# Design review: an antibody Fv against Trm112p-like protein

The target was the Trm112p-like protein from Pentapetalae: MRLITHNMLSCNIKGVTNGFPLKIEAEKVIEKEVDFNPEFLRHMFAKIEWKALVEAARSLGYAELPEDSSDATAIESSVDDESLLKKLHHALLELHLEEGALVCPETGRKFPVNKGIPNMLLHEDEV

The starting Fv, numbered sequentially along each chain, was: VH: EVQLLESGGGLVQPGGSLRLSCAASGFTFSDFAMSWVRQAPGKGLEWVSAISGNGVLIYYADSVKGRFTISRDNSKNTLYLQMNSLRAEDTAVYYCVKERSPGSGRSDYDMESWGRGTTVTVSS VL: QSVLTQPPSVSEAPGQRVTIACSGSSSNIGKGDVSWYQQLPGKAPTLLIYYNNKRPSGVSDRFSGSKSGTSASLAISGLQSEDEADYYCAAQKWYFGPMVFGGGTKVTVL

Predicted starting complex, target first:
């Protein structure tokens, strides 16, 4: 599971109001190379929940992202932003959670991740 | 080079079921999100459902939620739409859509592409 | 009913410029990216514009897109008979997932 996917996932248990971001319990992380696409990354930056991405990246062992999105806002305006875009690229698209769990921040419900695929299926009493 | 071939359309009674298939070729299927978009006769376009490349993220339009199921088989390069409890309002041409890749350049291989569609008619 | 509002039709003489308005809200165009599609009679739609103003490879620079606030516009310059088609705007937050369309605009070349 890539962190672009994590940034789009929430806990959908009935009655949960604060099911984002899902907490990560990482057991196995791999890296896979992806072609750098700065056009995509500039458009995605405006839409990403930045704090959720920084926290998730740290859970996978990657701490290169700035904590404050204001430092990241310079991405759109500067040649030096390619350095920051490459960090975003790596965190968002090249890190994979292969084994572990995603945890609802409100309920503590664990969704297992096996072979990079989270099982987000809800029990009958959770819908 | 990119080819999307929809099938499984036909005439069905209200309350019936159909399964649509989309055979994909000319690209690495598992790298791309896929969508279904429909167009009722003489009407505009309506987004129906989408699924990420690895199948983790699935979205449905409210009009089909609980009745339609999108799925994919990456070993067969095939996208599916299971349509249950069909209604007259579901009568449309259904298009299979390959979405653009987030990690690729701006080549035609990486860009959005549409199939020719398959026709579903729901009539008593 | 379409979520995005477009004029039902526009027409102009060959060689002229037409614009197609697309009106939405803060929940769609305001938060997302706009794309435009051309649908020739009896054919599937094809992508003309993505990310508000970008053209795919092979799309003529006679087509241009813009976005401002909760509205978008498609312009066709140097209008030609082969531009007669239906044109749809769409809005989407992510690179895939939930998408809303306009009702379509028929372009006629006089």

Every structure and every judgment about binding here came from computation, not from experiment.

## 1. Heavy-chain S101E with light-chain K54Y and Y95V

Heavy-chain Ser101 in CDR-H3 only grazed target Asn37, and light-chain Lys54 in CDR-L2 had similarly faint contact with target Glu39. Light-chain Tyr95 in CDR-L3 rested against target Ile4 and Phe40. The variant came out far behind the starting design in the prediction.

It could not be placed reliably on the target, so its contacts were unknown. Valine may have been too short to fill the tyrosine's hydrophobic site, and the other two substitutions made the binder more negative near an acidic stretch. Their effects could not be separated, and the starting design remained the incumbent.

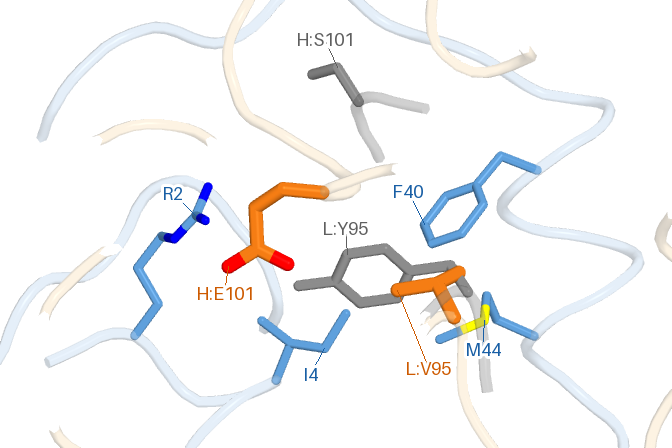
Light-chain Y95V and heavy-chain S101E with target Arg2, Ile4, Phe40 and Met44, showing old side chains in gray, new ones in orange and target residues in blue. These views use one predicted model apiece and draw its polar contacts as dashes; some don't hold up in repeat predictions, and the text doesn't count them.

## 2. Light-chain Y95H

This substitution put histidine in place of the tyrosine that lay against target Ile4 and Phe40. In the prediction, it came out behind the incumbent.

No dependable binding geometry emerged. Histidine kept an aromatic ring, but a smaller and more polar one, which probably suited these two hydrophobic partners less well.

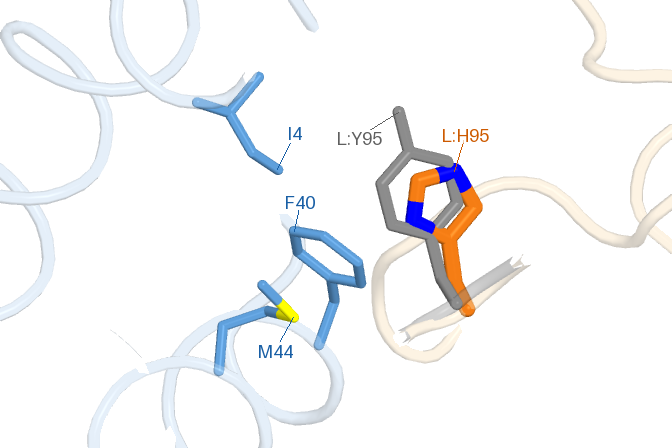
Light-chain Y95H, overlaid on the earlier design's pose, with target Ile4, Phe40 and Met44.

## 3. Heavy-chain S101N

Heavy-chain Ser101, in marginal contact with target Asn37, became asparagine. The variant finished behind the incumbent in the prediction.

Its position on the target was uncertain, and so faint a contact did little to explain the loss. One possibility was that CDR-H3 needed a small residue here to hold its shape.

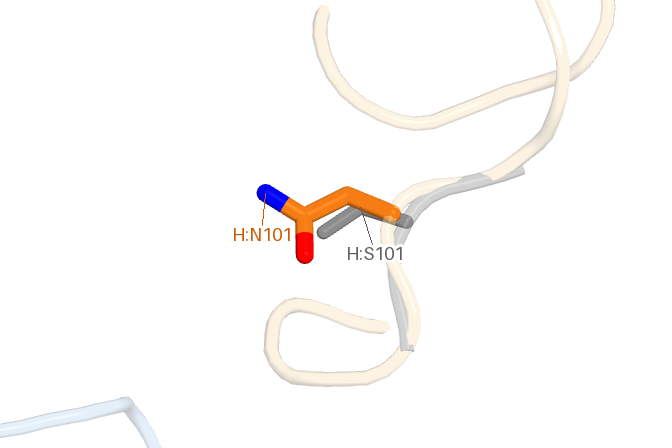
Heavy-chain S101N, with no target residue near enough to be shown.

## 4. Heavy-chain G103A and G105A

Two CDR-H3 glycines each gained a methyl group. Gly103 had brushed target Val34, Asp35 and Asn37, while Gly105 had just reached Asn37. The prediction put the pair far behind the incumbent.

The modelled complex was too uncertain to read. Glycine allows backbone turns and close approaches that alanine resists, so the loop may have been distorted or crowded. Either substitution, or both, could have been responsible.

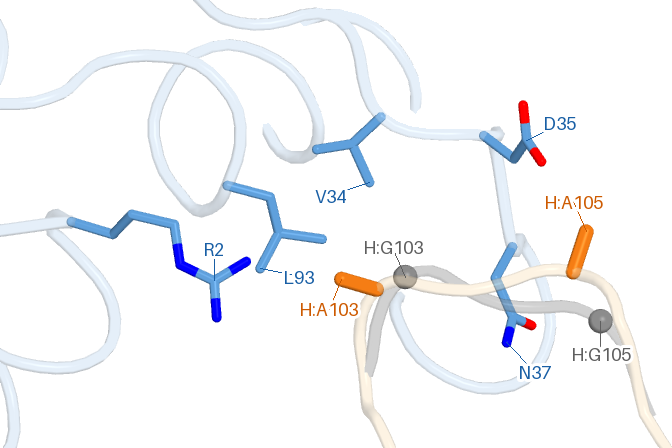
Heavy-chain G103A and G105A with target Arg2, Val34, Asp35, Asn37 and Leu93.

## 5. Heavy-chain N54Q

In CDR-H2, heavy-chain Asn54 made glancing contact with target Gly116, and glutamine extended its amide by one methylene. This variant came out ahead in the prediction and became the incumbent.

Gln54 lightly touched target Ile117 instead. The longer side chain may have sat more comfortably at the rim of the site, although no firm new interaction accounted for the gain.

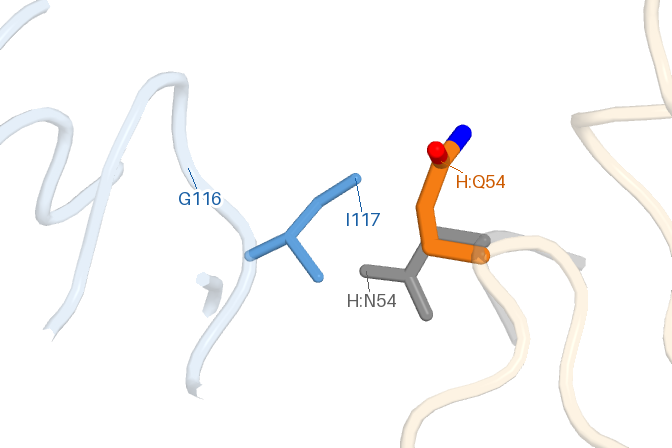
Heavy-chain N54Q with target Gly116 and Ile117.

## 6. Heavy-chain F32Y and S104T with light-chain Y51F

Neither heavy-chain Phe32 in CDR-H1 nor Ser104 in CDR-H3 had a consistent target contact. Light-chain Tyr51 in CDR-L2 lay against target Glu39 and His43. Together the substitutions came out ahead in the prediction, and all three were carried forward.

Heavy-chain Tyr32 still had no stable partner, and Thr104 just reached target Val34. Light-chain Phe51 kept both earlier contacts and added target Phe40, while light-chain Trp94 gained packing against target Ile48. Losing the hydroxyl plausibly let ring 51 settle closer to the hydrophobic part of the helix, but this variant did not isolate that effect.

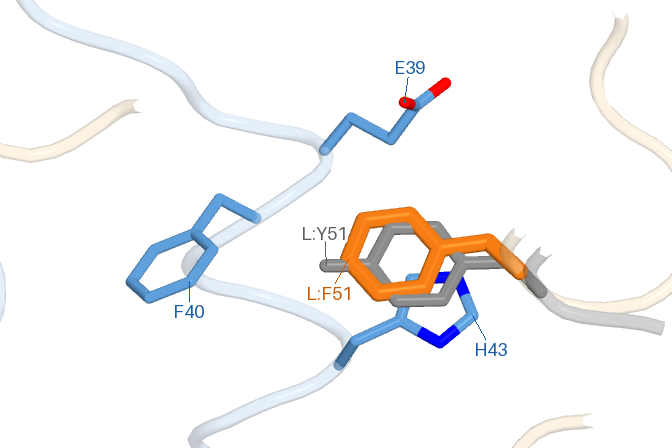
Light-chain Y51F with target Glu39, Phe40 and His43.

## 7. Light-chain F51Y and K93R

Light-chain Phe51, which touched target Glu39, Phe40 and His43, returned to tyrosine. Arginine replaced Lys93 in CDR-L3, which leaned on target Lys47 and shared a backbone hydrogen bond with it. The result fell far behind the incumbent in the prediction.

Tyr51 lost the contact with target Phe40. Arg93 kept the hydrogen bond and formed a salt bridge to target Glu49, but no longer packed against Lys47. The new ion pair apparently failed to repay the lost packing, though neither substitution could be blamed alone.

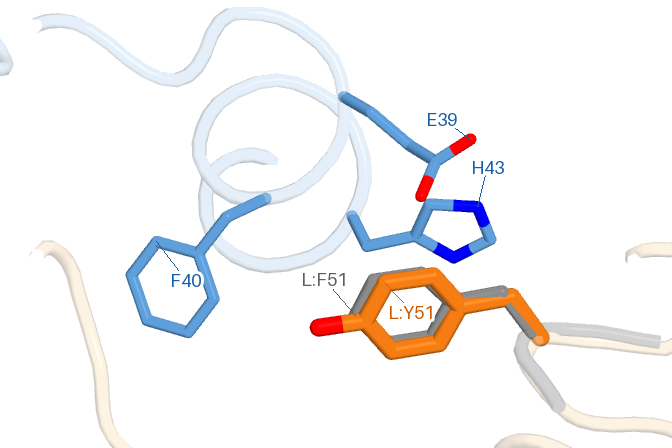
Light-chain F51Y with target Glu39, Phe40 and His43.

## 8. Light-chain K93H

Here the only change was to light-chain Lys93, with its packing and backbone hydrogen bond to target Lys47. Histidine left the variant far behind the incumbent in the prediction.

No trustworthy placement was found. A short, rigid ring probably could not copy the way lysine's flexible chain lay along its partner, and it may also have shifted the neighboring CDR-L3 aromatics.

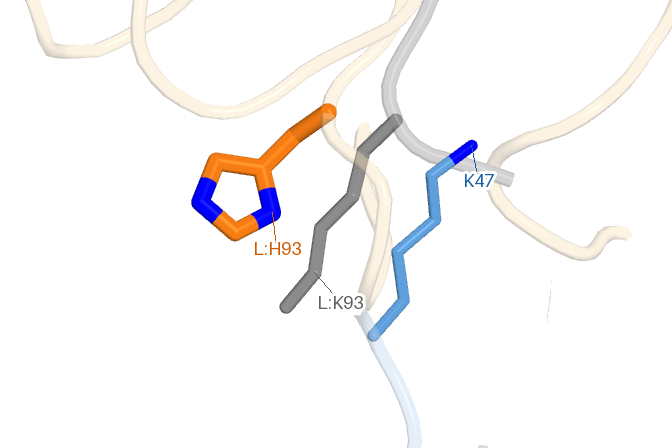
Light-chain K93H, overlaid on the earlier design's pose, with target Lys47.

## 9. Heavy-chain R106S

Serine replaced heavy-chain Arg106, a CDR-H3 residue that skimmed target Asp35. The variant came out ahead in the prediction and took over as the incumbent.

Ser106 had no lasting contact with the target, so the contacts did not explain the improvement. The arginine had formed no steady salt bridge, and removing its bulk may have eased the fit of the loop at little cost.

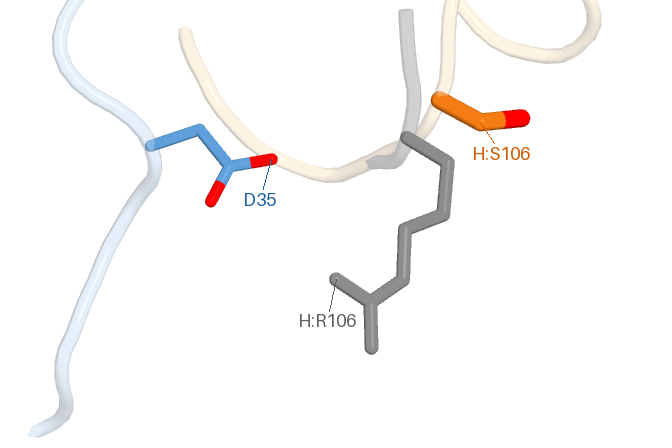
Heavy-chain R106S with target Asp35.

## 10. Light-chain Y95Q

In the incumbent, light-chain Tyr95 nestled against target Ile4, Phe40 and Met44. With glutamine there, the design came out far behind in the prediction.

Its binding mode was unresolved. A flexible polar amide was presumably a poor substitute for a broad ring among three nonpolar side chains. That reading also fitted the histidine variant and the combination containing valine.

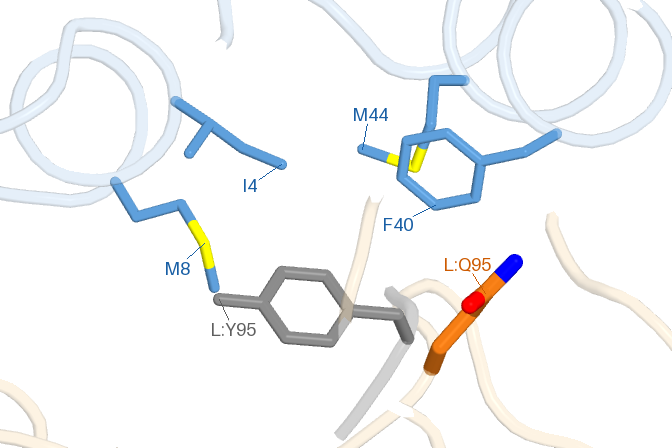
Light-chain Y95Q with target Ile4, Met8, Phe40 and Met44.

## 11. Heavy-chain M111R

Heavy-chain Met111, near the end of CDR-H3, had no regular contact with the target and was changed to arginine. The prediction placed this variant behind the incumbent.

Arg111 did not engage the target either, which suggested an indirect cause. A charge in place of a hydrophobic side chain may have disturbed the loop's base or its packing with the light chain.

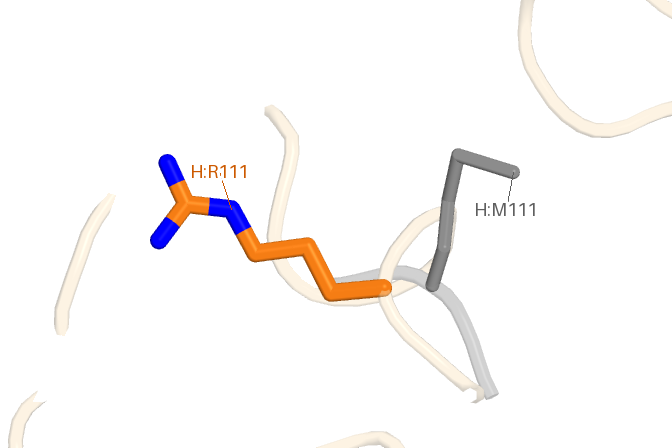
Heavy-chain M111R, with no target residue close enough to appear.

## 12. Light-chain F51Q

Glutamine replaced the light-chain ring that spanned target Glu39, Phe40 and His43. In the prediction, the variant landed far behind the incumbent.

New contacts could not be assigned with confidence. The likely cost was the loss of a flat, nonpolar face against the target helix. Both this variant and the earlier one restoring tyrosine were consistent with a preference for phenylalanine.

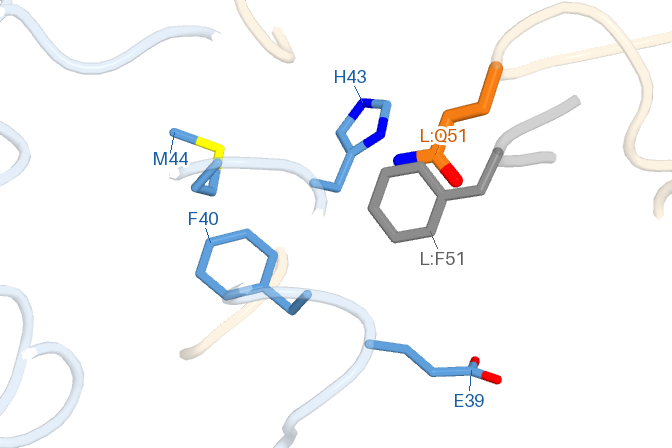
Light-chain F51Q with target Glu39, Phe40, His43 and Met44.

## 13. Heavy-chain G53D and E112Q

These substitutions added a negative charge in CDR-H2 and removed one in CDR-H3. Neither Gly53 nor Glu112 had touched the target consistently. The pair came out ahead in the prediction, and both joined the incumbent.

Asp53 and Gln112 also lacked stable target contacts, leaving the gain without a direct explanation. Altered loop conformation or charge distribution could have contributed, through either position.

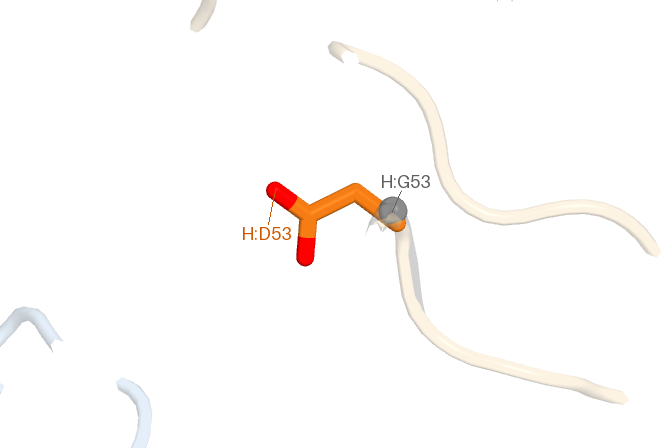
Heavy-chain G53D, with no target residue within drawing distance.

## 14. Heavy-chain Y59I with light-chain W94V

Heavy-chain Tyr59 in CDR-H2 by now only brushed target Met8, whereas light-chain Trp94 in CDR-L3 pressed against target Met8, Met44, Lys47 and Ile48. Exchanging both rings for branched aliphatic side chains put the variant far behind in the prediction, and the incumbent stayed.

Neither new residue held a target contact, and light-chain Lys93 lost both its hydrogen bond and its packing with target Lys47. New packing of heavy-chain Pro102 on target Ile4, and of light-chain Tyr95 on target Met44, did not compensate. The tryptophan's broad footprint made its loss the likelier cause, although it was never changed alone.

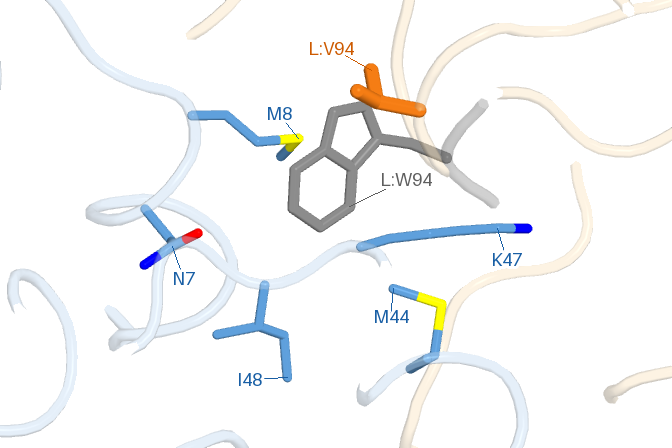
Light-chain W94V with target Asn7, Met8, Met44, Lys47 and Ile48.

## The final design

The best design overall was variant 13: VH: EVQLLESGGGLVQPGGSLRLSCAASGFTFSDYAMSWVRQAPGKGLEWVSAISDQGVLIYYADSVKGRFTISRDNSKNTLYLQMNSLRAEDTAVYYCVKERSPGTGSSDYDMQSWGRGTTVTVSS VL: QSVLTQPPSVSEAPGQRVTIACSGSSSNIGKGDVSWYQQLPGKAPTLLIYFNNKRPSGVSDRFSGSKSGTSASLAISGLQSEDEADYYCAAQKWYFGPMVFGGGTKVTVL

It carried heavy-chain F32Y, G53D, N54Q, S104T, R106S and E112Q, together with light-chain Y51F. It came out far ahead of the starting design in the prediction, and its interface was modelled with confidence.

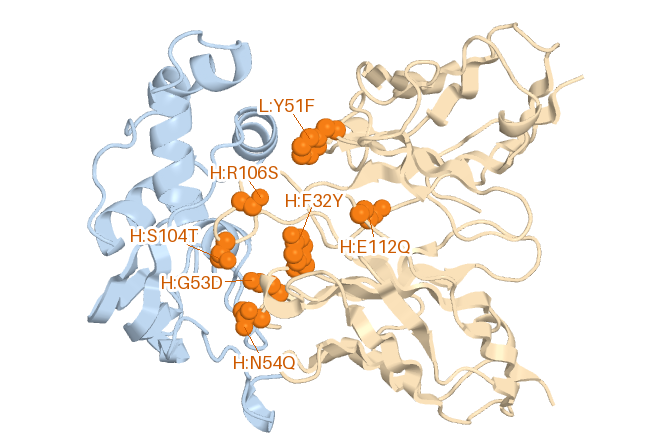
The final complex, with the target in pale blue, the binder in pale orange and side chains that differ from the start as orange spheres.

## What the predictions favored against this target

The predictions favored large aromatic side chains against the target's hydrophobic helical surface. Light-chain Trp94 covered target Met8, Met44, Lys47 and Ile48, Tyr95 met target Ile4 and Phe40, and Phe51 lay across target Glu39, Phe40 and His43. Lysine was preferred at light-chain position 93, where it combined packing with a backbone hydrogen bond to target Lys47.

Other residues supported the final interface but were never varied alone. Light-chain Asp33 paired with target His43 and Lys47, Lys54 formed a salt bridge to target Glu39, and Phe96 touched target Met8. Heavy-chain Val56 and Leu57 together supplied nonpolar cover for target Thr5, Met8, Leu9 and Pro118. Heavy-chain Pro102 sat against target Phe40 and Leu93 with a backbone hydrogen bond to target Arg2, and heavy-chain Tyr109 met target Asn37.

The computed results argued against smaller or more polar residues at light-chain positions 51, 94 and 95, and against trading packing for a salt bridge. They also disfavored enlarging heavy-chain Ser101 or the Gly103 and Gly105 pair, and putting arginine at heavy-chain position 111. Gains in predicted binding came mostly with heavy-chain substitutions at or beyond the edge of the interface, while the aromatic core was preserved.